Researcher: Which surface of the target does the binder cover? The target is tRNA pseudouridine synthase A, perhaps only one domain of it, and the binder is a 71-residue minibinder. Here are the starting sequences.
Target: MKLALGVEYLGTHFHGWQCQKSNIRTVQQVIEQALSSVANQPVRVFCSGRTDTGVHATCQVIHFETNIKRKNKAWLFGGNVHLPSDVNFTWVKPVDDNFHARFSVITRQYNYKIHNTKIRSSIIATHSLWEPRKLDIVAMNKAGQYLTGKHNFSAFRGSLCQAKSPIKNIEFIKLTKHDDNILLDIKANAFLHHMVRNIVGTLLKVGKGEKPIEWVREVLNSKQRKQAGPTAPPQGLYFIRAFYKNI
Starting binder: RSEAENERELLRLTSIFMTAKAEYGRRQEAVERTRGQGRAWRRAKRAARKARRRKDRAGRILLRHLAYLEQ

Modelled complex:
Amino acid sequence: MKLALGVEYLGTHFHGWQCQKSNIRTVQQVIEQALSSVANQPVRVFCSGRTDTGVHATCQVIHFETNIKRKNKAWLFGGNVHLPSDVNFTWVKPVDDNFHARFSVITRQYNYKIHNTKIRSSIIATHSLWEPRKLDIVAMNKAGQYLTGKHNFSAFRGSLCQAKSPIKNIEFIKLTKHDDNILLDIKANAFLHHMVRNIVGTLLKVGKGEKPIEWVREVLNSKQRKQAGPTAPPQGLYFIRAFYKNI
Amino acid sequence: RSEAENERELLRLTSIFMTAKAEYGRRQEAVERTRGQGRAWRRAKRAARKARRRKDRAGRILLRHLAYLEQ
Repeated sequence: MKLALGVEYLGTHFHGWQCQKSNIRTVQQVIEQALSSVANQPVRVFCSGRTDTGVHATCQVIHFETNIKRKNKAWLFGGNVHLPSDVNFTWVKPVDDNFHARFSVITRQYNYKIHNTKIRSSIIATHSLWEPRKLDIVAMNKAGQYLTGKHNFSAFRGSLCQAKSPIKNIEFIKLTKHDDNILLDIKANAFLHHMVRNIVGTLLKVGKGEKPIEWVREVLNSKQRKQAGPTAPPQGLYFIRAFYKNI
Repeated sequence: RSEAENERELLRLTSIFMTAKAEYGRRQEAVERTRGQGRAWRRAKRAARKARRRKDRAGRILLRHLAYLEQ
């Protein structure tokens, strides 16, 4: 049988999602260990989108296959007993044999959190990007609209990206502000390696007044990574959810 | 037990476990805050070990209930 799980995690103390041969602490490693304990045999998982070192998730989606008969509650609640405090399963669902957490996905959504205050907060330092300069979120929103729709996003592609095509479709980019907290919300069919963080780093240049709004369109059209802003830090980035037809 | 009673017990045991897990996390933070402070650090370590045992016991109880529900 095949099961899907929703996964919440803080990426701060992980070396990303992907399990590595060096036995370094990764999100995949602790999840596979927890599910293997419930199954009393090895379990391998697949996720909707791998996250880099320090990146968070509110609802990563995974799937796994097992011949072990357990009620759904055993996987969910029993899995959570075996997980460390920085990872949690939030729901479980049986899925069809055709379901794949990575390849069945329709769209993915991320948030990027910025704490825009003159004084850094030690309480939220691992949960957001601290920016001491006042950001012009109206300008950042206007600049972001050049990126909506279907484009060649090579300018925002990480050097190690293995994606077959740089053509992606951003459904929306929206920045909102509540008190000193700025939230970038972005949804697309797929993302290139570092793409959201490179977009944020580019929009931050506009927000700080270092570049005009129109520069973002020039960056996009250049198709050159070197023209874009620096990659934004990981602790502001959250994998919010993945959308599937039947879950 | 009825299905409703089993569900209530599952949620009760889960709440106990999650509370114990959170307390263990706070005690681990105290160990890190007191590193290098001698007596304060040793006291924090003892508290963290005690909290871990409570978390582990609550986890075992929850897992036994899940095993019971498999029948």

Modeller: It covers a helix running from Lys73 to His82 on the target, along with the loops on either side, a short strand at Val87 and Asn88, and His13 on a separate loop. The patch is mixed: Phe77 and Val81 are greasy, Lys73, Arg70 and Lys71 are positively charged, and the loop around Pro84 exposes backbone. Two binder helices lie against it. On helix 1, Glu7 forms a salt bridge with target Lys73, Leu10 and Thr14 rest on Phe77, Phe17 covers Val81, and Lys21 reaches the backbone of Leu83 and Pro84. On helix 2, Leu62 and Leu63 cover Val81, Leu66 meets Phe77, and Glu70 sits by Arg70 and Lys71. All of this comes from modelled structures, so every effect on binding here is a prediction, not a measurement.

Researcher: The first change is serine 15 to arginine, on binder helix 1. What happens?

Modeller: It is superior by the score, a plain predicted gain, and it is carried forward. Neither Ser15 nor Arg15 holds a steady contact with the target, so the benefit isn't explained by the new side chain's own contacts. Elsewhere, binder Lys21 picks up hydrogen bonds to the Val87 backbone and to Asn88, and Gln28 gains one to Ser85.

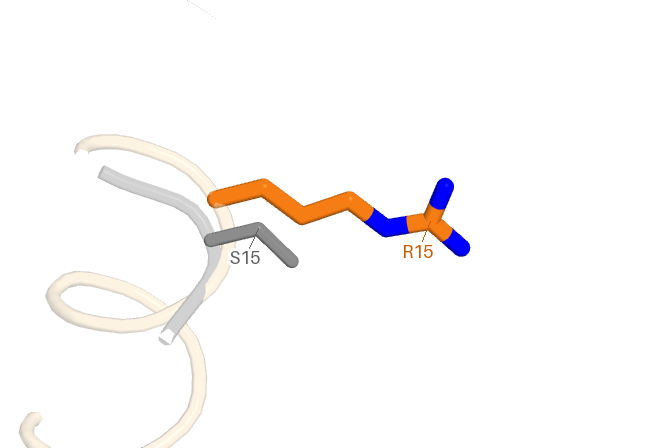
Close-up of serine 15 to arginine, old side chain gray and new one orange; no target residue is close enough to be drawn in blue. Throughout, dashed lines are the polar contacts of just the one model drawn; the discussion ignores those that don't recur across predictions.

Researcher: Next, two changes on helix 1 together: glutamate 7 to alanine and glutamate 29 to aspartate.

Modeller: The pair is computed to be strongly unfavorable, and the running best stays. There, Glu7 pairs with target Lys73 and Glu29 hydrogen-bonds to target His13. With both changed, the model settles on no dependable placement, so no new contacts can be read. Alanine has no charge to offer Lys73, and aspartate is shorter than glutamate; either could plausibly matter, but this round can't separate them.

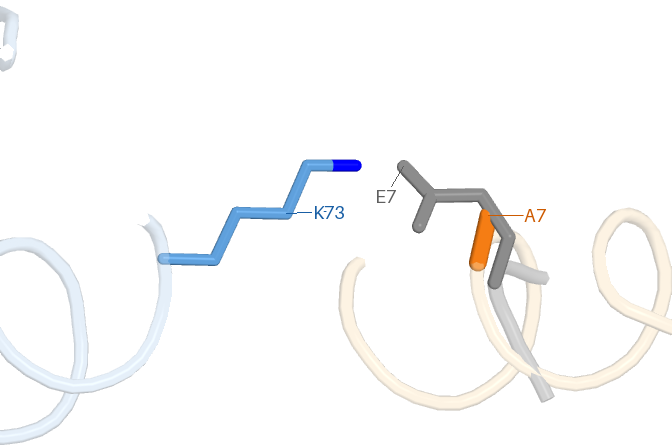
Close-up of glutamate 7 to alanine, with target Lys73.

Researcher: This round pairs lysine 21 to alanine, on helix 1, with leucine 62 to phenylalanine, on helix 2.

Modeller: Inferior by a wide margin, so neither change is kept. In the running best, Lys21 hydrogen-bonds to the backbone of target Asn80, Leu83, Pro84 and Val87 and to Asn88, and also lies against Ser85. Leu62 covers Val81. The variant has no trustworthy pose. Alanine can't make those side-chain hydrogen bonds, a likely part of the loss, though the bulkier Phe62 may share the blame.

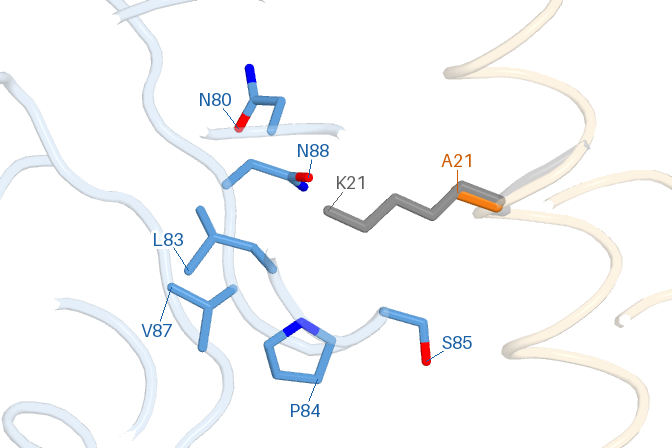
Close-up of lysine 21 to alanine, laid onto the earlier design's pose, with target Asn80, Leu83, Pro84, Ser85, Val87 and Asn88.

Researcher: Now glutamate 29 to glutamine on helix 1, with glycine 59 to alanine on helix 2.

Modeller: A large predicted loss; the running best is unchanged. Gln29 no longer holds target His13, while residue 59 only grazes Val81 before and after. Phe17 also loses its contact with Asn80, and Lys21 loses its bonds to the backbone of Asn80 and Pro84. Glutamine is about as long as glutamate but uncharged, so the missing charge may matter, though the two changes remain entangled.

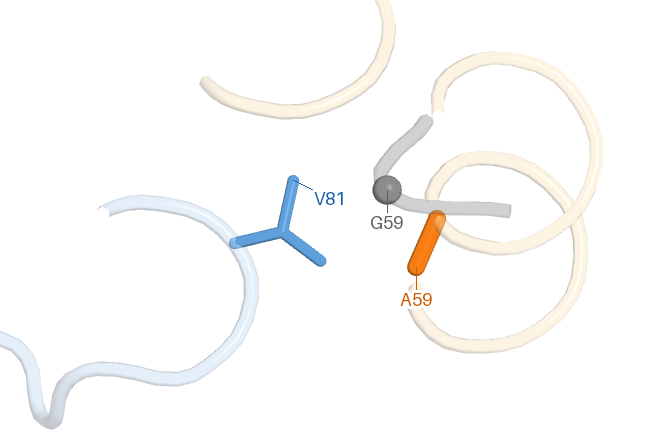
Close-up of glycine 59 to alanine, with target Val81.

Researcher: Lysine 21 is changed again, this time to asparagine, together with glutamate 70 to histidine near the end of helix 2.

Modeller: Strongly unfavorable, by the computation, and not carried forward. The starting contacts are Lys21's set of bonds around the Pro84 loop and Glu70's place beside target Arg70 and Lys71, where it also bonds to the Lys71 backbone. No reliable pose replaces them. Asparagine is polar but much shorter than lysine, and histidine lacks glutamate's negative charge beside two basic residues. Either may contribute.

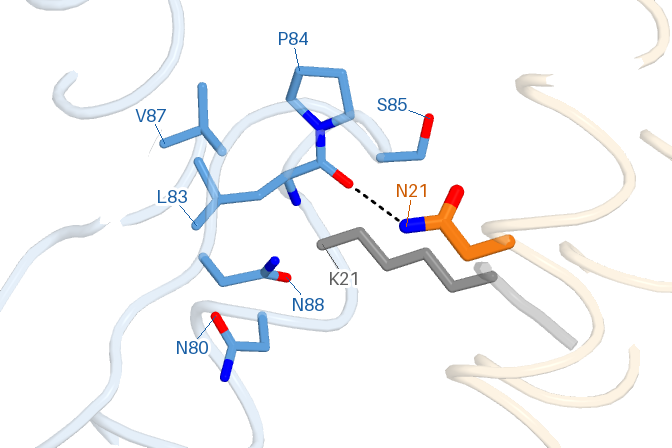
Close-up of lysine 21 to asparagine, with target Asn80, Leu83, Pro84, Ser85, Val87 and Asn88.

Researcher: What about glutamate 29 to tyrosine, with nothing else altered?

Modeller: Far inferior by the score, and the running best holds. This round isolates position 29. Tyr29 makes no lasting contact with the target, so the hydrogen bond to His13 is gone, and Lys21 loses its bonds to the Val87 backbone and Asn88. The likely reason is that tyrosine, bulky and uncharged, doesn't replace what the glutamate does beside His13.

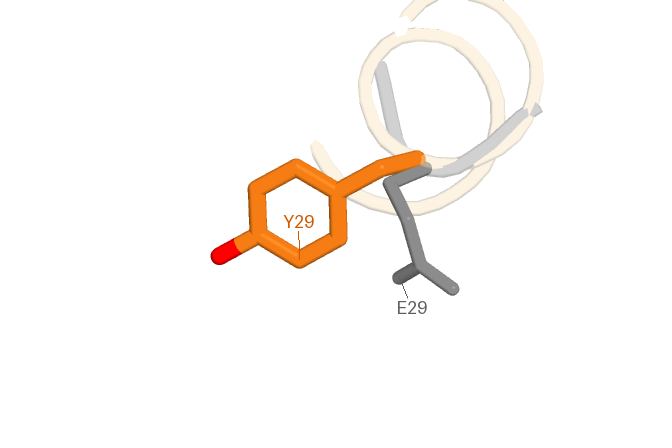
Close-up of glutamate 29 to tyrosine, with the old binder laid onto the new pose; no target residue is close enough to be drawn.

Researcher: Glycine 25 to alanine is next, on helix 1 near target Ser85.

Modeller: Practically no change, so the running best keeps its glycine. Residue 25 has only a marginal contact with Ser85 either way, which fits the addition of one small methyl group mattering little. Yet Lys21 loses its bonds to the Val87 backbone and Asn88, and Gln28 loses its bond to Ser85, while Lys21 gains contact with Pro84. Those three bonds can evidently vanish from the model without a clear predicted penalty.

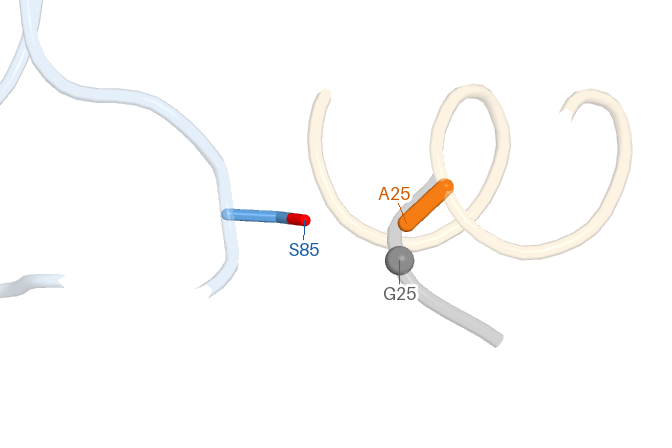
Close-up of glycine 25 to alanine, with target Ser85.

Researcher: Then phenylalanine 17 to serine and glycine 25 to tyrosine, both on helix 1.

Modeller: A plain predicted loss, and neither is adopted. Phe17 covers target Asn80 and Val81; Ser17 only brushes Val81. Tyr25 does gain contact with Pro84 and Ser85, and Met18 now touches Val81, but Lys21 gives up some of its hold on the loop. A small polar serine is a poor substitute for an aromatic ring against valine, which probably outweighs the new contacts, although the changes aren't tested apart.

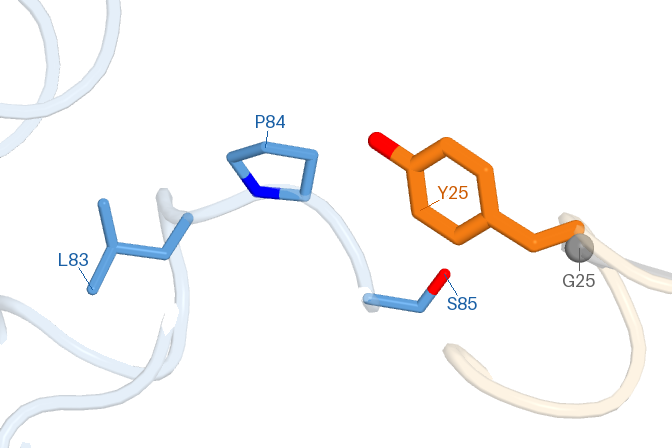
Close-up of glycine 25 to tyrosine, with the old binder laid onto the new pose and target Leu83, Pro84 and Ser85.

Researcher: Serine 2 to threonine sits in the loop before helix 1. Does it register?

Modeller: It scores about level, and serine stays in the running best. Neither side chain has a steady contact with the target, and the two are chemically similar, so a flat result is unsurprising.

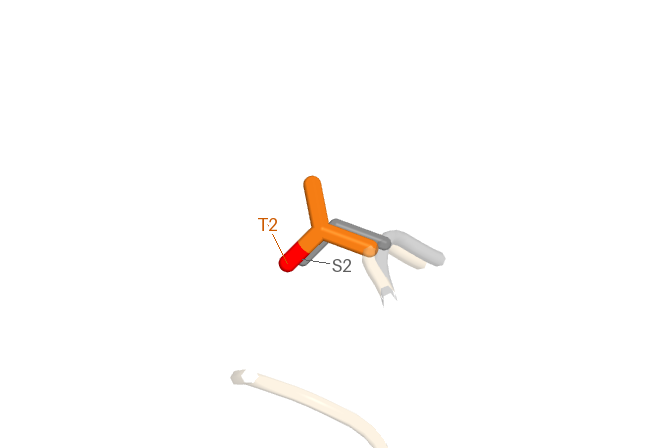
Close-up of serine 2 to threonine; no target residue is close enough to be drawn.

Researcher: Two more on helix 1: threonine 14 to valine, facing Phe77, and glutamine 28 to glutamate, near Ser85.

Modeller: Together they are computed to be favorable, a plain gain, and both enter the running best. Val14 still rests on target Phe77, and Glu28 still hydrogen-bonds to Ser85. Valine is more hydrophobic than threonine, which may suit an aromatic neighbor, but the contacts are alike before and after, and the credit can't be divided.

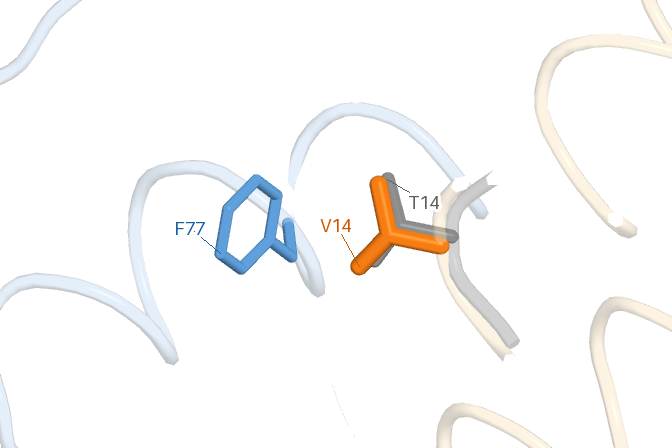
Close-up of threonine 14 to valine, with target Phe77.

Researcher: Leucine 11 to glutamine puts a polar side chain at the edge of Phe77. What does the score say?

Modeller: Superior, by a plain margin, so Gln11 is carried forward. Both leucine and glutamine make only slight contact with target Phe77, and the contacts offer no explanation for the gain.

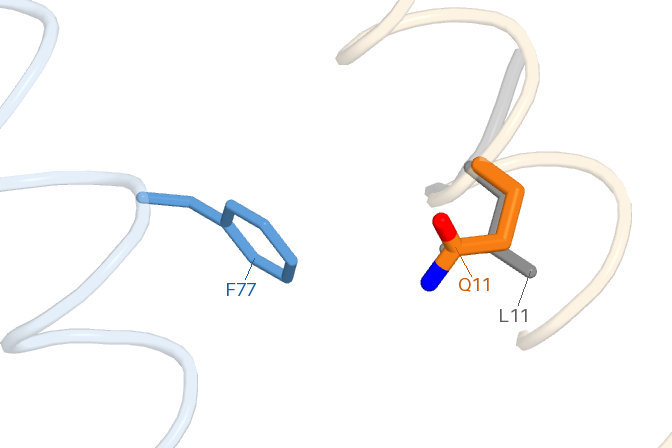
Close-up of leucine 11 to glutamine, with target Phe77.

Researcher: Methionine 18 to valine, again on helix 1, close to Asn80 and Asn88?

Modeller: A large predicted loss; methionine remains. Met18 has only a light touch on target Asn80 and Asn88, and the shorter valine has no steady contact. Lys21's bonds to the Val87 backbone and Asn88 disappear, as does Glu28's to Ser85. But the glycine 25 to alanine round lost equivalent bonds at little cost, so these contacts don't account for the size of the drop.

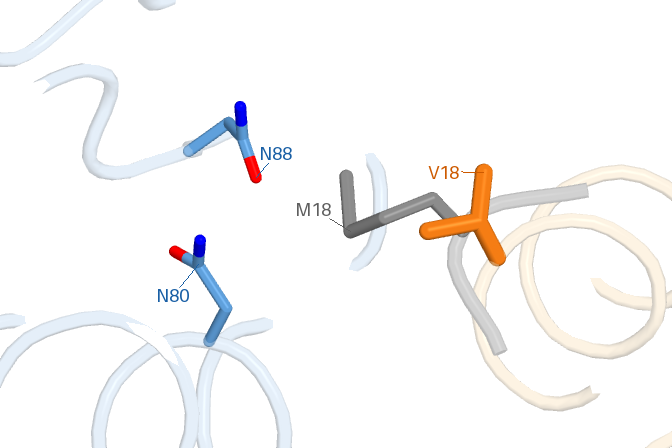
Close-up of methionine 18 to valine, with target Asn80 and Asn88.

Researcher: Position 7 returns, now alone: glutamate 7 to arginine.

Modeller: Inferior, a plain loss by prediction, and Glu7 stays. The salt bridge to target Lys73 is lost and Arg7 finds no steady partner. Two positive charges would be expected to repel, which fits.

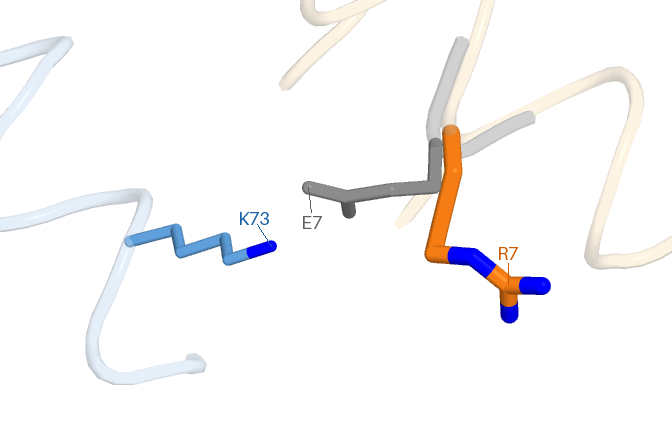
Close-up of glutamate 7 to arginine, with target Lys73.

Researcher: And glutamine 11 to tyrosine, revisiting the edge of Phe77?

Modeller: No clear difference, so the running best keeps Gln11. Tyr11 gains a hydrogen bond to target Lys73 and lies against Phe77, yet the score doesn't reward it. The extra contacts alone don't tell us why.

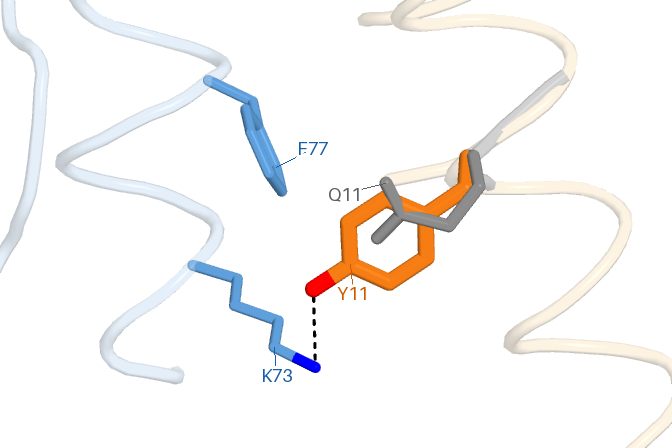
Close-up of glutamine 11 to tyrosine, with target Lys73 and Phe77.

Researcher: Glutamate 32 to arginine, further along helix 1?

Modeller: It is computed to be favorable, a plain gain, and becomes part of the running best. Glu32 has no steady contact, whereas Arg32 hydrogen-bonds to target His13 and lies against it. Arginine's length and hydrogen-bonding capacity probably help.

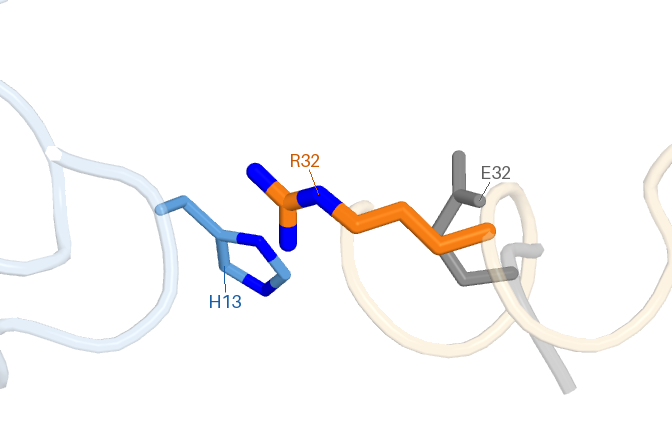
Close-up of glutamate 32 to arginine, with target His13.

Researcher: Which design finishes as the overall best?

Modeller: The one carrying arginine 15, valine 14, glutamate 28, glutamine 11 and arginine 32. It is far superior to the starting design by the score, and its modelled interface is confident.
Final binder: RSEAENERELQRLVRIFMTAKAEYGRREEAVRRTRGQGRAWRRAKRAARKARRRKDRAGRILLRHLAYLEQ

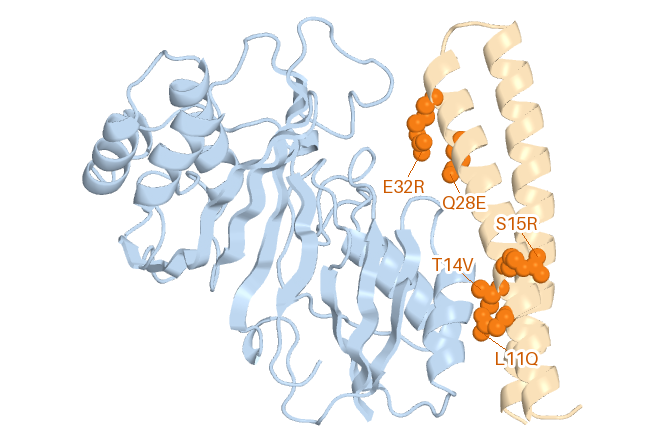
The whole final complex, target pale blue and binder pale orange, with the side chains that differ from the start as orange spheres.

Researcher: So what does this target want from a binder?

Modeller: The predictions favor a greasy center with charged and polar contacts around it. Leu10, Val14 and Leu66 meet target Phe77, while Phe17, Leu62 and Leu63 cover Val81. Keep these hydrophobic; serine at 17 goes with a loss, though in a paired round.

Around that center, position 7 wants a negative charge for Lys73, and arginine there is disfavored on its own. Position 29 wants glutamate by His13: tyrosine fails alone, and aspartate and glutamine fail in pairs. Arginine at 32 adds a second hold on His13. A long, basic lysine at 21 suits the backbone around Pro84, and an acid at 70 suits Arg70 and Lys71, but both lessons rest on paired changes.

Avoid valine at 18, even though the contacts don't fully say why. Positions 2 and 25 tolerate a small change. And don't simply count contacts: tyrosine at 11 adds some without a predicted gain, while arginine at 15 helps without touching the target steadily.